# A minibinder along the edge of a plant MLP-like protein

The starting design was a 69-residue minibinder that lay against its target with one strand and one helix. That target was MLP-like protein 43 isoform X7 from Arachis ipaensis, possibly a single domain of it. Every structure here was predicted, and every outcome came from scoring those models, with nothing measured.

Target sequence: MAISGNISVEVVIQVPASKLFHILAKEFHNIQNICERVHGANLHEGDDWHCTDSVKHWTCHIDGKVITFKERIEAIDEEKKLIKYSIFDGDIGQNYKLFKDNVQVTETNNESASVKWTIEYEKINEDVKSPYGYLEFLEKSTIEVGDHLHKA

Starting binder sequence: MPRVYEFNIKRKVKKKDVEEGTLKILLDASEYIARLSASSSLRIDIDVYEYDDDDDDVTVRIVIRIYRV

Here is the predicted structure of the unmutated complex.
């Protein structure tokens, strides 16, 4: 019995699209200093945090507990402002055969951007919950980044 | 503040289990939807699709779209 899904959230942030994408593409290592739900993030494989095929080890508070997982950048499209990741090992690899996410940044006007996170997944069995908690983590962390950049 | 959520869930079941499979998808999403509803009123669209596969299998696809009101 195969259970798969594609879940997303789209949020408008009052920060220019290029500034927001720069953080995601070139300064993503710094979100552990901004987002309360990111307890740690370390480069695991590769020489550069922000290159395709680099692997990071994350420790995050999701769904009321601290979990760990690895993340690989699969693609960076600067023209589209789109980054694709695969998520594996740790608590994620124990529950999902497939777990990929991506972030699409889209300009809404000169001073705001839409950020859409999408998770594509396949559960190992039907007892596993869909990753709504992970989506919530991405949503809330994105808002924290926006607040940091906007200087609320 | 437009915040849009979309959940597109697929489940392969036997034809006799379509109702149970649909319920499981909805229940799986329900806790998160309840959390969202605590902070604002929501408009929720639910589209349910059923596709016959080969033999006695059916794919149930549910699309949930959530808008803050």
């Amino acid at each position: 019995m195969a259970i798969s899904g594609n879940i997303s959230v789209e949020v408008v942030i009052q920060v220019p699209a290029s500034k927001l994408f720069h953080i995601l593409a070139k300064e993503f290592h710094n979100i552990q200093n901004i987002c309360e739900r990111v307890h740690g993030a370390n480069l695991h494989e590769g020489d550069d945090w922000h290159c395709t095929d680099s692997v990071k080890h994350w420790t995050c508070h999701i769904d009321g507990k601290v979990i760990t997982f690895k993340e690989r950048i699969e693609a960076i499209d600067e023209e589209k402002k789109l980054i694709k990741y695969s998520i594996f090992d740790g608590d994620i690899g124990q529950n999902y055969k497939l777990f990929k996410d991506n972030v699409q940044v889209t300009e809404t006007n000169n001073e705001s951007a839409s950020v859409k996170w999408t998770i594509e997944y396949e559960k190992i069995n039907e007892d596993v919950k869909s990753p709504y908690g992970y989506l919530e983590f991405l949503e809330k962390s994105t808002i924290e980044v926006g607040d940091h950049l906007h200087k609320a | 503040m437009p915040r849009v959520y979309e959940f597109n869930i697929k489940r392969k079941v036997k034809k006799k289990d379509v109702e149970e499979g649909t319920l499981k998808i909805l229940l799986d999403a329900s806790e998160y939807i309840a959390r969202l509803s605590a902070s604002s009123s929501l408009r929720i669209d639910i589209d349910v699709y059923e596709y016959d596969d080969d033999d006695d299998d059916v794919t149930v696809r549910i699309v949930i779209r959530i808008y803050r009101v």

The binder's first strand paired with the target's, with binder Val4, Glu6, Asn8, Lys10 and Lys12 making backbone hydrogen bonds to target Glu10, Ser8, Asn6, Ser4 and Ala2, respectively. On the strand's other face, binder Tyr5 packed against target Val9 and Glu139, and binder Phe7 against target Ile7 and Tyr132.

From the binder's helix, Ala29 and Tyr32 also met target Tyr132, while Lys24, Asp28, Glu31 and Arg35 formed salt bridges with target Glu126, Lys123, Lys129 and Glu136. Each variant was built on the baseline, the best design up to that point, and compared with it. Substitutions always refer to the binder.

## The paired strand and the flanking charges

The first variant, p.Arg3Trp + p.Lys24Arg, was predicted to be tolerated, scoring about level with the baseline. Binder Arg3 had packed on target Val11 and formed a salt bridge with Glu139, whereas tryptophan only brushed target Glu10. In the helix, arginine preserved the positive charge and the bridge to target Glu126. The starting design remained the baseline.

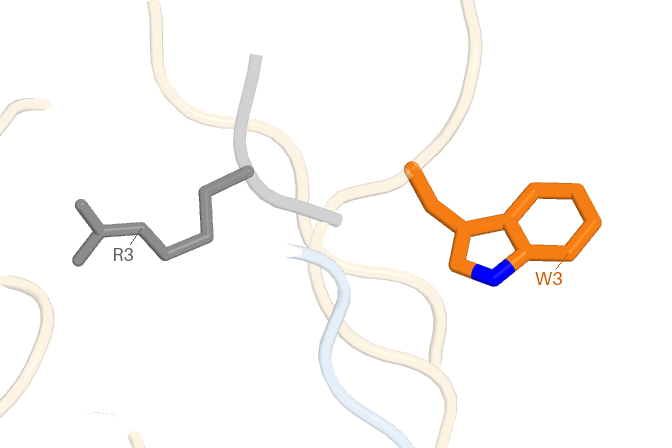
The p.Arg3Trp site, with the old binder laid onto the new pose, the old side chain gray and the new one orange; target residues, blue in these close-ups, are too distant to be drawn here. Dashes in these pictures mark polar contacts in a single prediction; the text goes by what most predictions agree on, which may be fewer bonds.

With p.Arg3Lys + p.Glu6Leu, the score again hardly moved, and the baseline stayed. Even a positively charged lysine did not retain the bridge to target Glu139, suggesting that this bridge was dispensable. Binder Leu6 kept the hydrogen bonding to target Ser8, which ran through the backbone and needed no particular side chain.

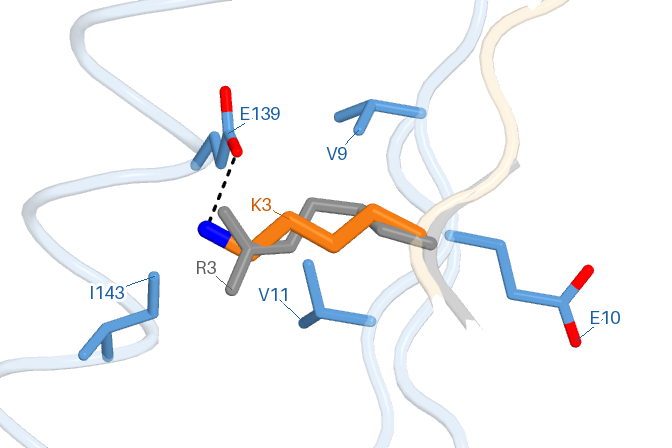
The p.Arg3Lys site with target Val9, Glu10, Val11, Glu139 and Ile143.

Next came p.Pro2Arg + p.Val4Ile, predicted to be tolerated but not carried forward. Binder Pro2, in a loop, had only grazed target Glu10, and arginine found no lasting partner. Isoleucine, like valine a branched residue suited to strands, maintained the backbone pairing with target Glu10.

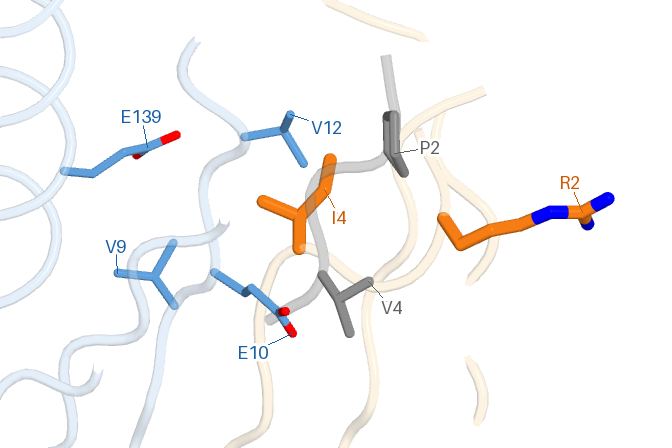
The p.Pro2Arg and p.Val4Ile sites with target Val9, Glu10, Val12 and Glu139.

The variant p.Lys10Thr + p.Lys12Phe + p.Arg35Glu also scored on a par with the baseline, which was retained. Binder Thr10 still paired with target Ser4, but Phe12 lost the backbone bond to target Ala2. On the helix, Glu35 replaced a salt bridge with a negative charge close to target Glu136. Either these peripheral contacts contributed little, or the substitutions offset one another.

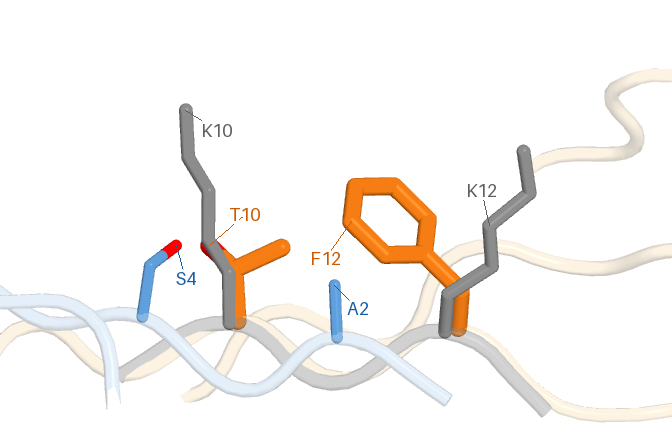
The p.Lys10Thr and p.Lys12Phe sites with target Ala2 and Ser4.

## The surface around target Tyr132

For p.Phe7Ala + p.Lys10Tyr + p.Glu31Met, the score fell far below the baseline. Binder Ala7 still touched target Ile7 but no longer reached Tyr132. Binder Tyr10 kept its backbone bond and added packing on target Ser4 and Gly5, while Met31 gave up the bridge to target Lys129. Binder Lys12 also lost its pairing. Removing a ring from a hydrophobic contact was a plausible cause, though it was not isolated.

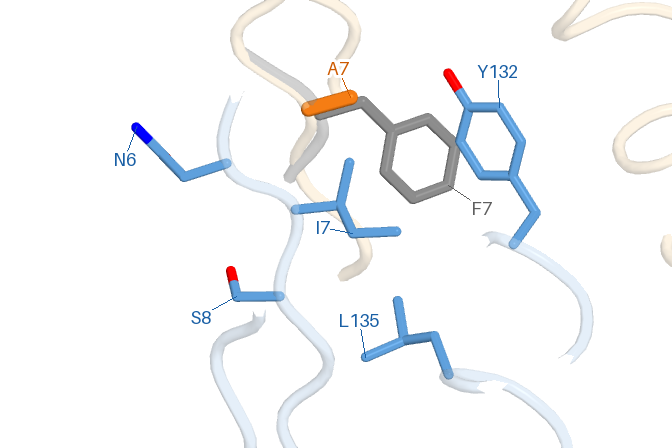
The p.Phe7Ala site with target Asn6, Ile7, Ser8, Tyr132 and Leu135.

The pair p.Phe7Tyr + p.Glu31Ile was predicted to be severely damaging. Tyrosine still packed on target Ile7 and Tyr132, but its hydroxyl may have been awkward in that nonpolar setting. Binder Tyr32 traded packing on target Glu136 for contacts with Asp63 and Gly133, and binder Lys12 again came unpaired. Both this variant and the previous one also removed binder Glu31's bridge to target Lys129, so that loss was an equally possible explanation.

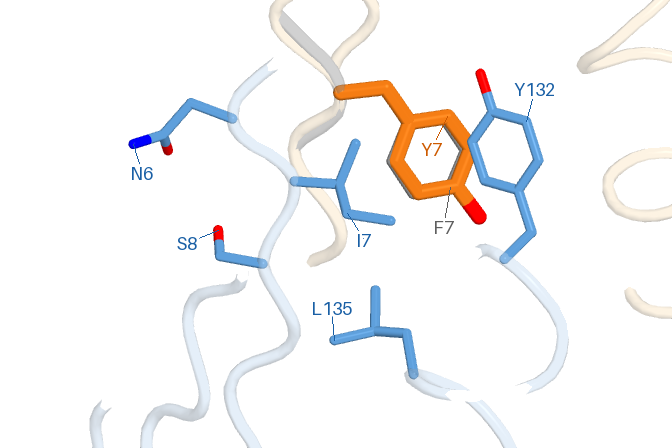
The p.Phe7Tyr site with target Asn6, Ile7, Ser8, Tyr132 and Leu135.

Then p.Phe7Trp + p.Ala29Arg scored far below the baseline, and the binder could no longer be placed reliably on the target. Both original residues had packed against target Tyr132, and both replacements were larger. Crowding was a reasonable inference, but there were no trustworthy new contacts to check it against.

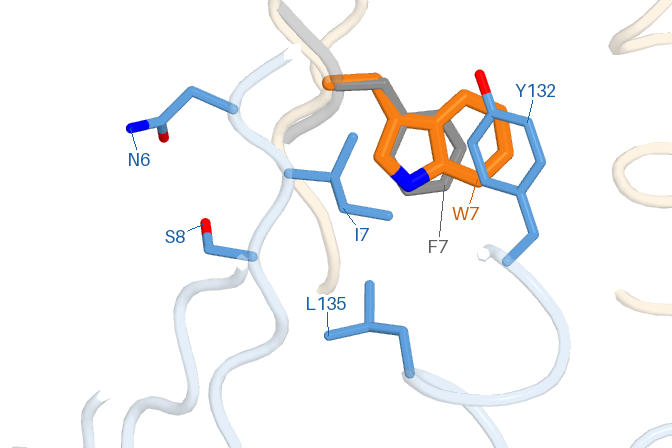
The p.Phe7Trp site with target Asn6, Ile7, Ser8, Tyr132 and Leu135.

The combination p.Glu6Val + p.Ile9Val was predicted to be advantageous and became the baseline. Binder Val6 kept the backbone pairing with target Ser8. Binder Val9, like the isoleucine before it, made only glancing contacts, including with target Tyr121 and Tyr132. The contacts did not explain the gain. Valine favors strands more than glutamate or the leucine tried earlier at position 6, so it may have steadied the paired edge.

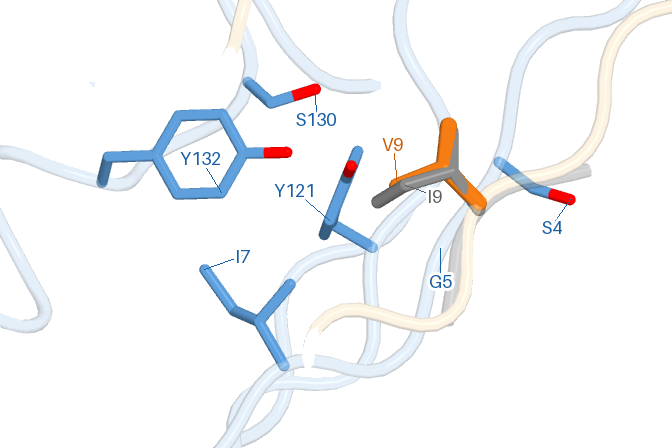
The p.Ile9Val site with target Ser4, Gly5, Ile7, Tyr121, Ser130 and Tyr132.

On that new baseline, p.Lys24Asp + p.Ala29Asn was predicted to be damaging. Binder Lys24 only grazed target Glu126 in this model, and aspartate, carrying the same charge as that glutamate, made no steady contact. Binder Asn29 still packed on target Tyr132, but put a polar amide where a methyl group had been. Asparagine and aspartate also suit helices less well, so either could have contributed.

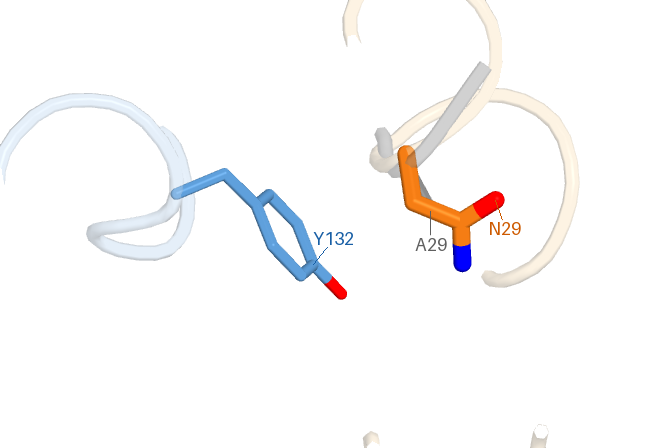
The p.Ala29Asn site with target Tyr132.

The variant p.Asn8Arg + p.Asp28Glu scored below the baseline too. Binder Arg8 preserved the pairing and packing with target Asn6. Binder Glu28 kept the bridge to target Lys123 and the hydrogen bonds to Ser130, adding packing on Lys129 and Tyr132. The longer acid might have fitted less comfortably, but no contact lost at either position accounted for the decline.

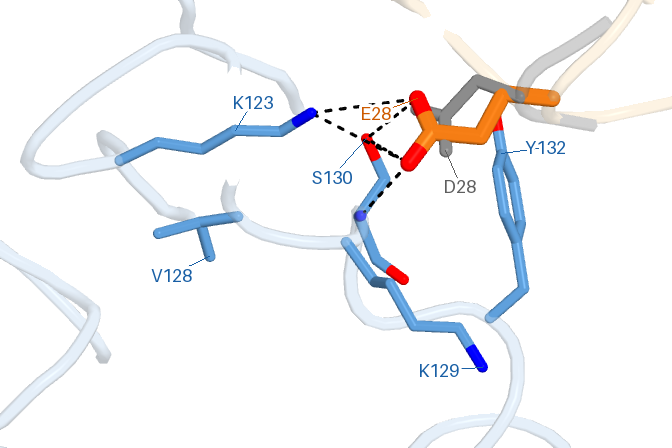
The p.Asp28Glu site with target Lys123, Val128, Lys129, Ser130 and Tyr132.

## The target's acidic helix face and neighboring loop

With p.Met1Leu + p.Tyr5Leu + p.Tyr32Lys, the prediction was severe damage, and no dependable pose emerged. Binder Met1 had rested on target Val12. Binder Tyr5 had packed on target Val9, and Tyr32 on target Tyr132 and Glu136, with both tyrosines hydrogen bonding to target Glu139 in this baseline. Neither leucine nor lysine offers a ring with a hydroxyl, which may explain the result, although the three effects could not be separated.

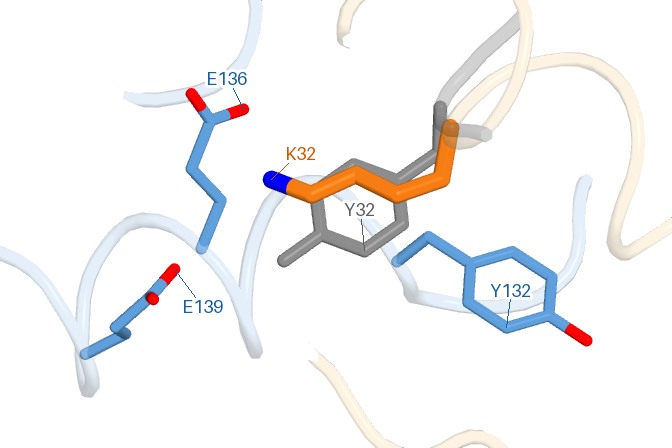
The p.Tyr32Lys site with target Tyr132, Glu136 and Glu139.

The variant p.Arg3Thr + p.Arg68Ala scored above the baseline and replaced it. Both arginines, on the binder's first and third strands, had formed salt bridges with target Glu139. Threonine now touched that area only lightly, alanine had no steady contact, and binder Tyr32 lost its hydrogen bond to the same glutamate. Binder Arg11 gained packing on target Glu126. A gain despite these losses was not readily explained, though exposed salt bridges often contribute little because water competes for them.

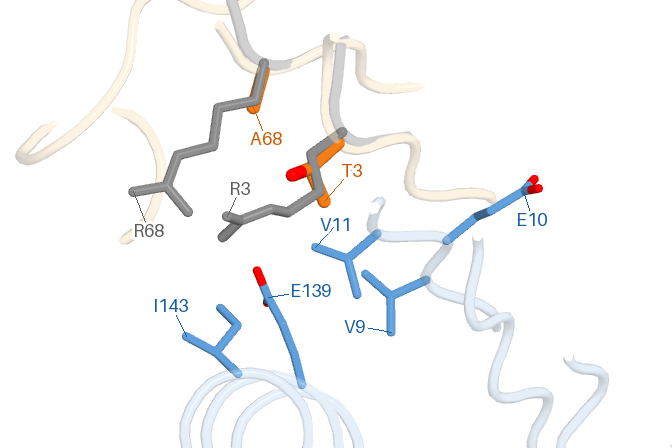
The p.Arg3Thr and p.Arg68Ala sites with target Val9, Glu10, Val11, Glu139 and Ile143.

Next, p.Lys24Gln + p.Asp28Phe was predicted to be strongly damaging. Binder Lys24 had regained its bridge to target Glu126 in this baseline, and glutamine reduced it to a faint contact. Binder Asp28 had engaged target Lys123 and both the backbone and side chain of Ser130, whereas phenylalanine merely skimmed the region. Losing that polar network was a likely contributor, since a hydrocarbon ring could supply neither the charge nor the hydrogen bonds.

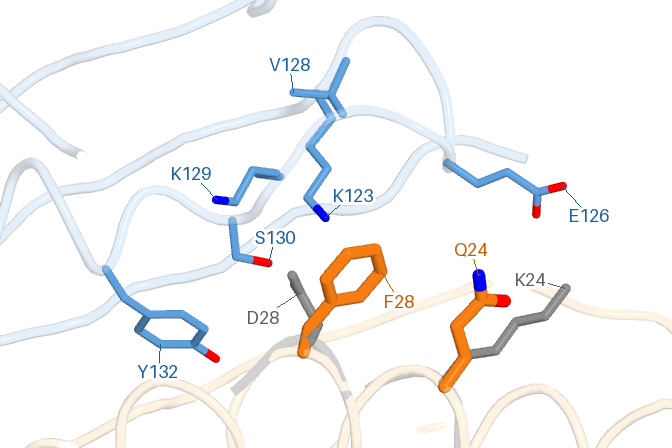
The p.Lys24Gln and p.Asp28Phe sites with target Lys123, Glu126, Lys129, Ser130 and Tyr132.

The triple p.Val6Leu + p.Ala29Arg + p.Arg35Leu landed far below the baseline, without a credible binding arrangement. Binder Val6 had paired with target Ser8, Ala29 had packed on target Tyr132, and Arg35 had bridged target Asp63 and Glu136. Leucine at position 6 and a charge reversal at 35 had each appeared in tolerated variants. Arg29 had now appeared twice in variants that lost their pose, making its bulk the leading suspect.

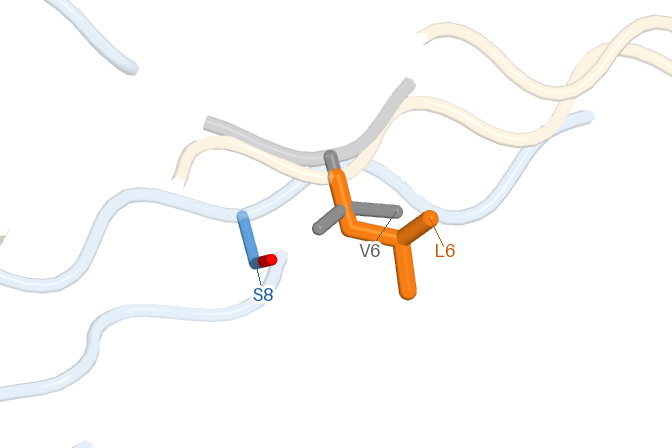
The p.Val6Leu site with target Ser8, shown with the variant laid onto the earlier design's pose.

## Side chains along the paired strand

For p.Tyr5Gln + p.Asn8Ser, the predicted damage was large. Binder Gln5 still packed on target Val9 but lost both packing and hydrogen bonding with Glu139. Binder Ser8 retained its backbone bond to target Asn6 but no longer packed against it. New contact between binder Phe7 and target Leu135 did not compensate. Together with the earlier leucine variant, this suggested a preference for tyrosine at position 5.

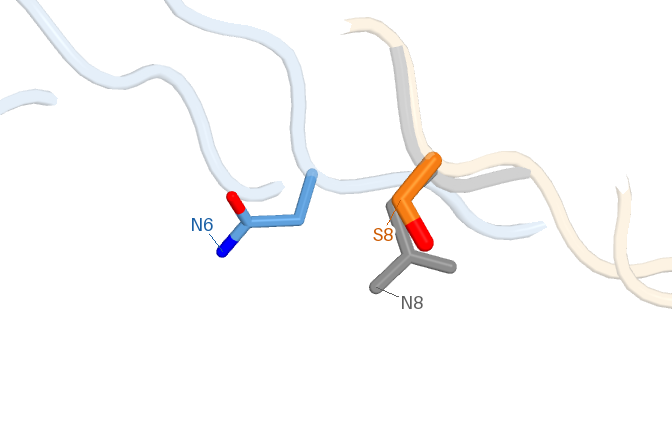
The p.Asn8Ser site with target Asn6.

The variant p.Asn8Asp + p.Arg11Ala + p.Lys12Arg was predicted to be advantageous and became the baseline. Aspartate, close to asparagine in shape, kept both contacts with target Asn6, and binder Arg12 stayed paired with target Ala2. Binder Ala11 gave up the packing on target Ile3 and the bridge to Glu126. Meanwhile, binder Val13 and Glu20 gained packing on target Met1, although Glu20 also approached the like charge of target Glu126. Removing the long arginine may have let this end settle closer, but no single substitution could be credited.

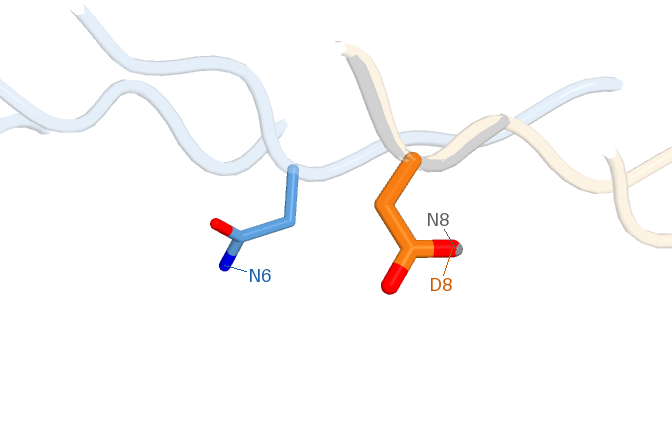
The p.Asn8Asp site with target Asn6.

## What this target wants

That variant was the best overall, scoring far above the starting design with a confidently predicted interface. It carried p.Arg3Thr + p.Glu6Val + p.Asn8Asp + p.Ile9Val + p.Arg11Ala + p.Lys12Arg + p.Arg68Ala.

Final binder sequence: MPTVYVFDVKARVKKKDVEEGTLKILLDASEYIARLSASSSLRIDIDVYEYDDDDDDVTVRIVIRIYAV

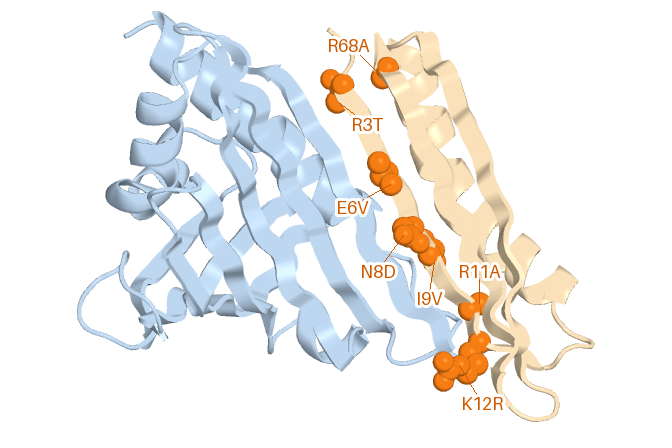
The whole final complex, with the target pale blue, the binder pale orange and the side chains that differ from the start as orange spheres.

Because substitutions always came in groups, the preferences at individual positions remained inferences. The predictions favored a binder strand paired through its backbone at positions 4, 6, 8, 10 and 12, with valine at 6 and a compact aspartate or asparagine at 8. They favored binder Tyr5 against target Val9 and Glu139, Phe7 against target Ile7 and Tyr132, and a small Ala29 and aromatic Tyr32 beside that same target tyrosine.

On the helix, the predictions favored binder Asp28 for target Lys123 and Ser130, a positive residue at 24 for target Glu126, and Glu31 for target Lys129. The arginines at binder positions 3, 11 and 68 could give way to smaller residues despite their salt bridges. What the predictions argued against was replacing the binder's three interface aromatics, adding bulk or polarity at position 29, and lengthening or removing the acid at position 28.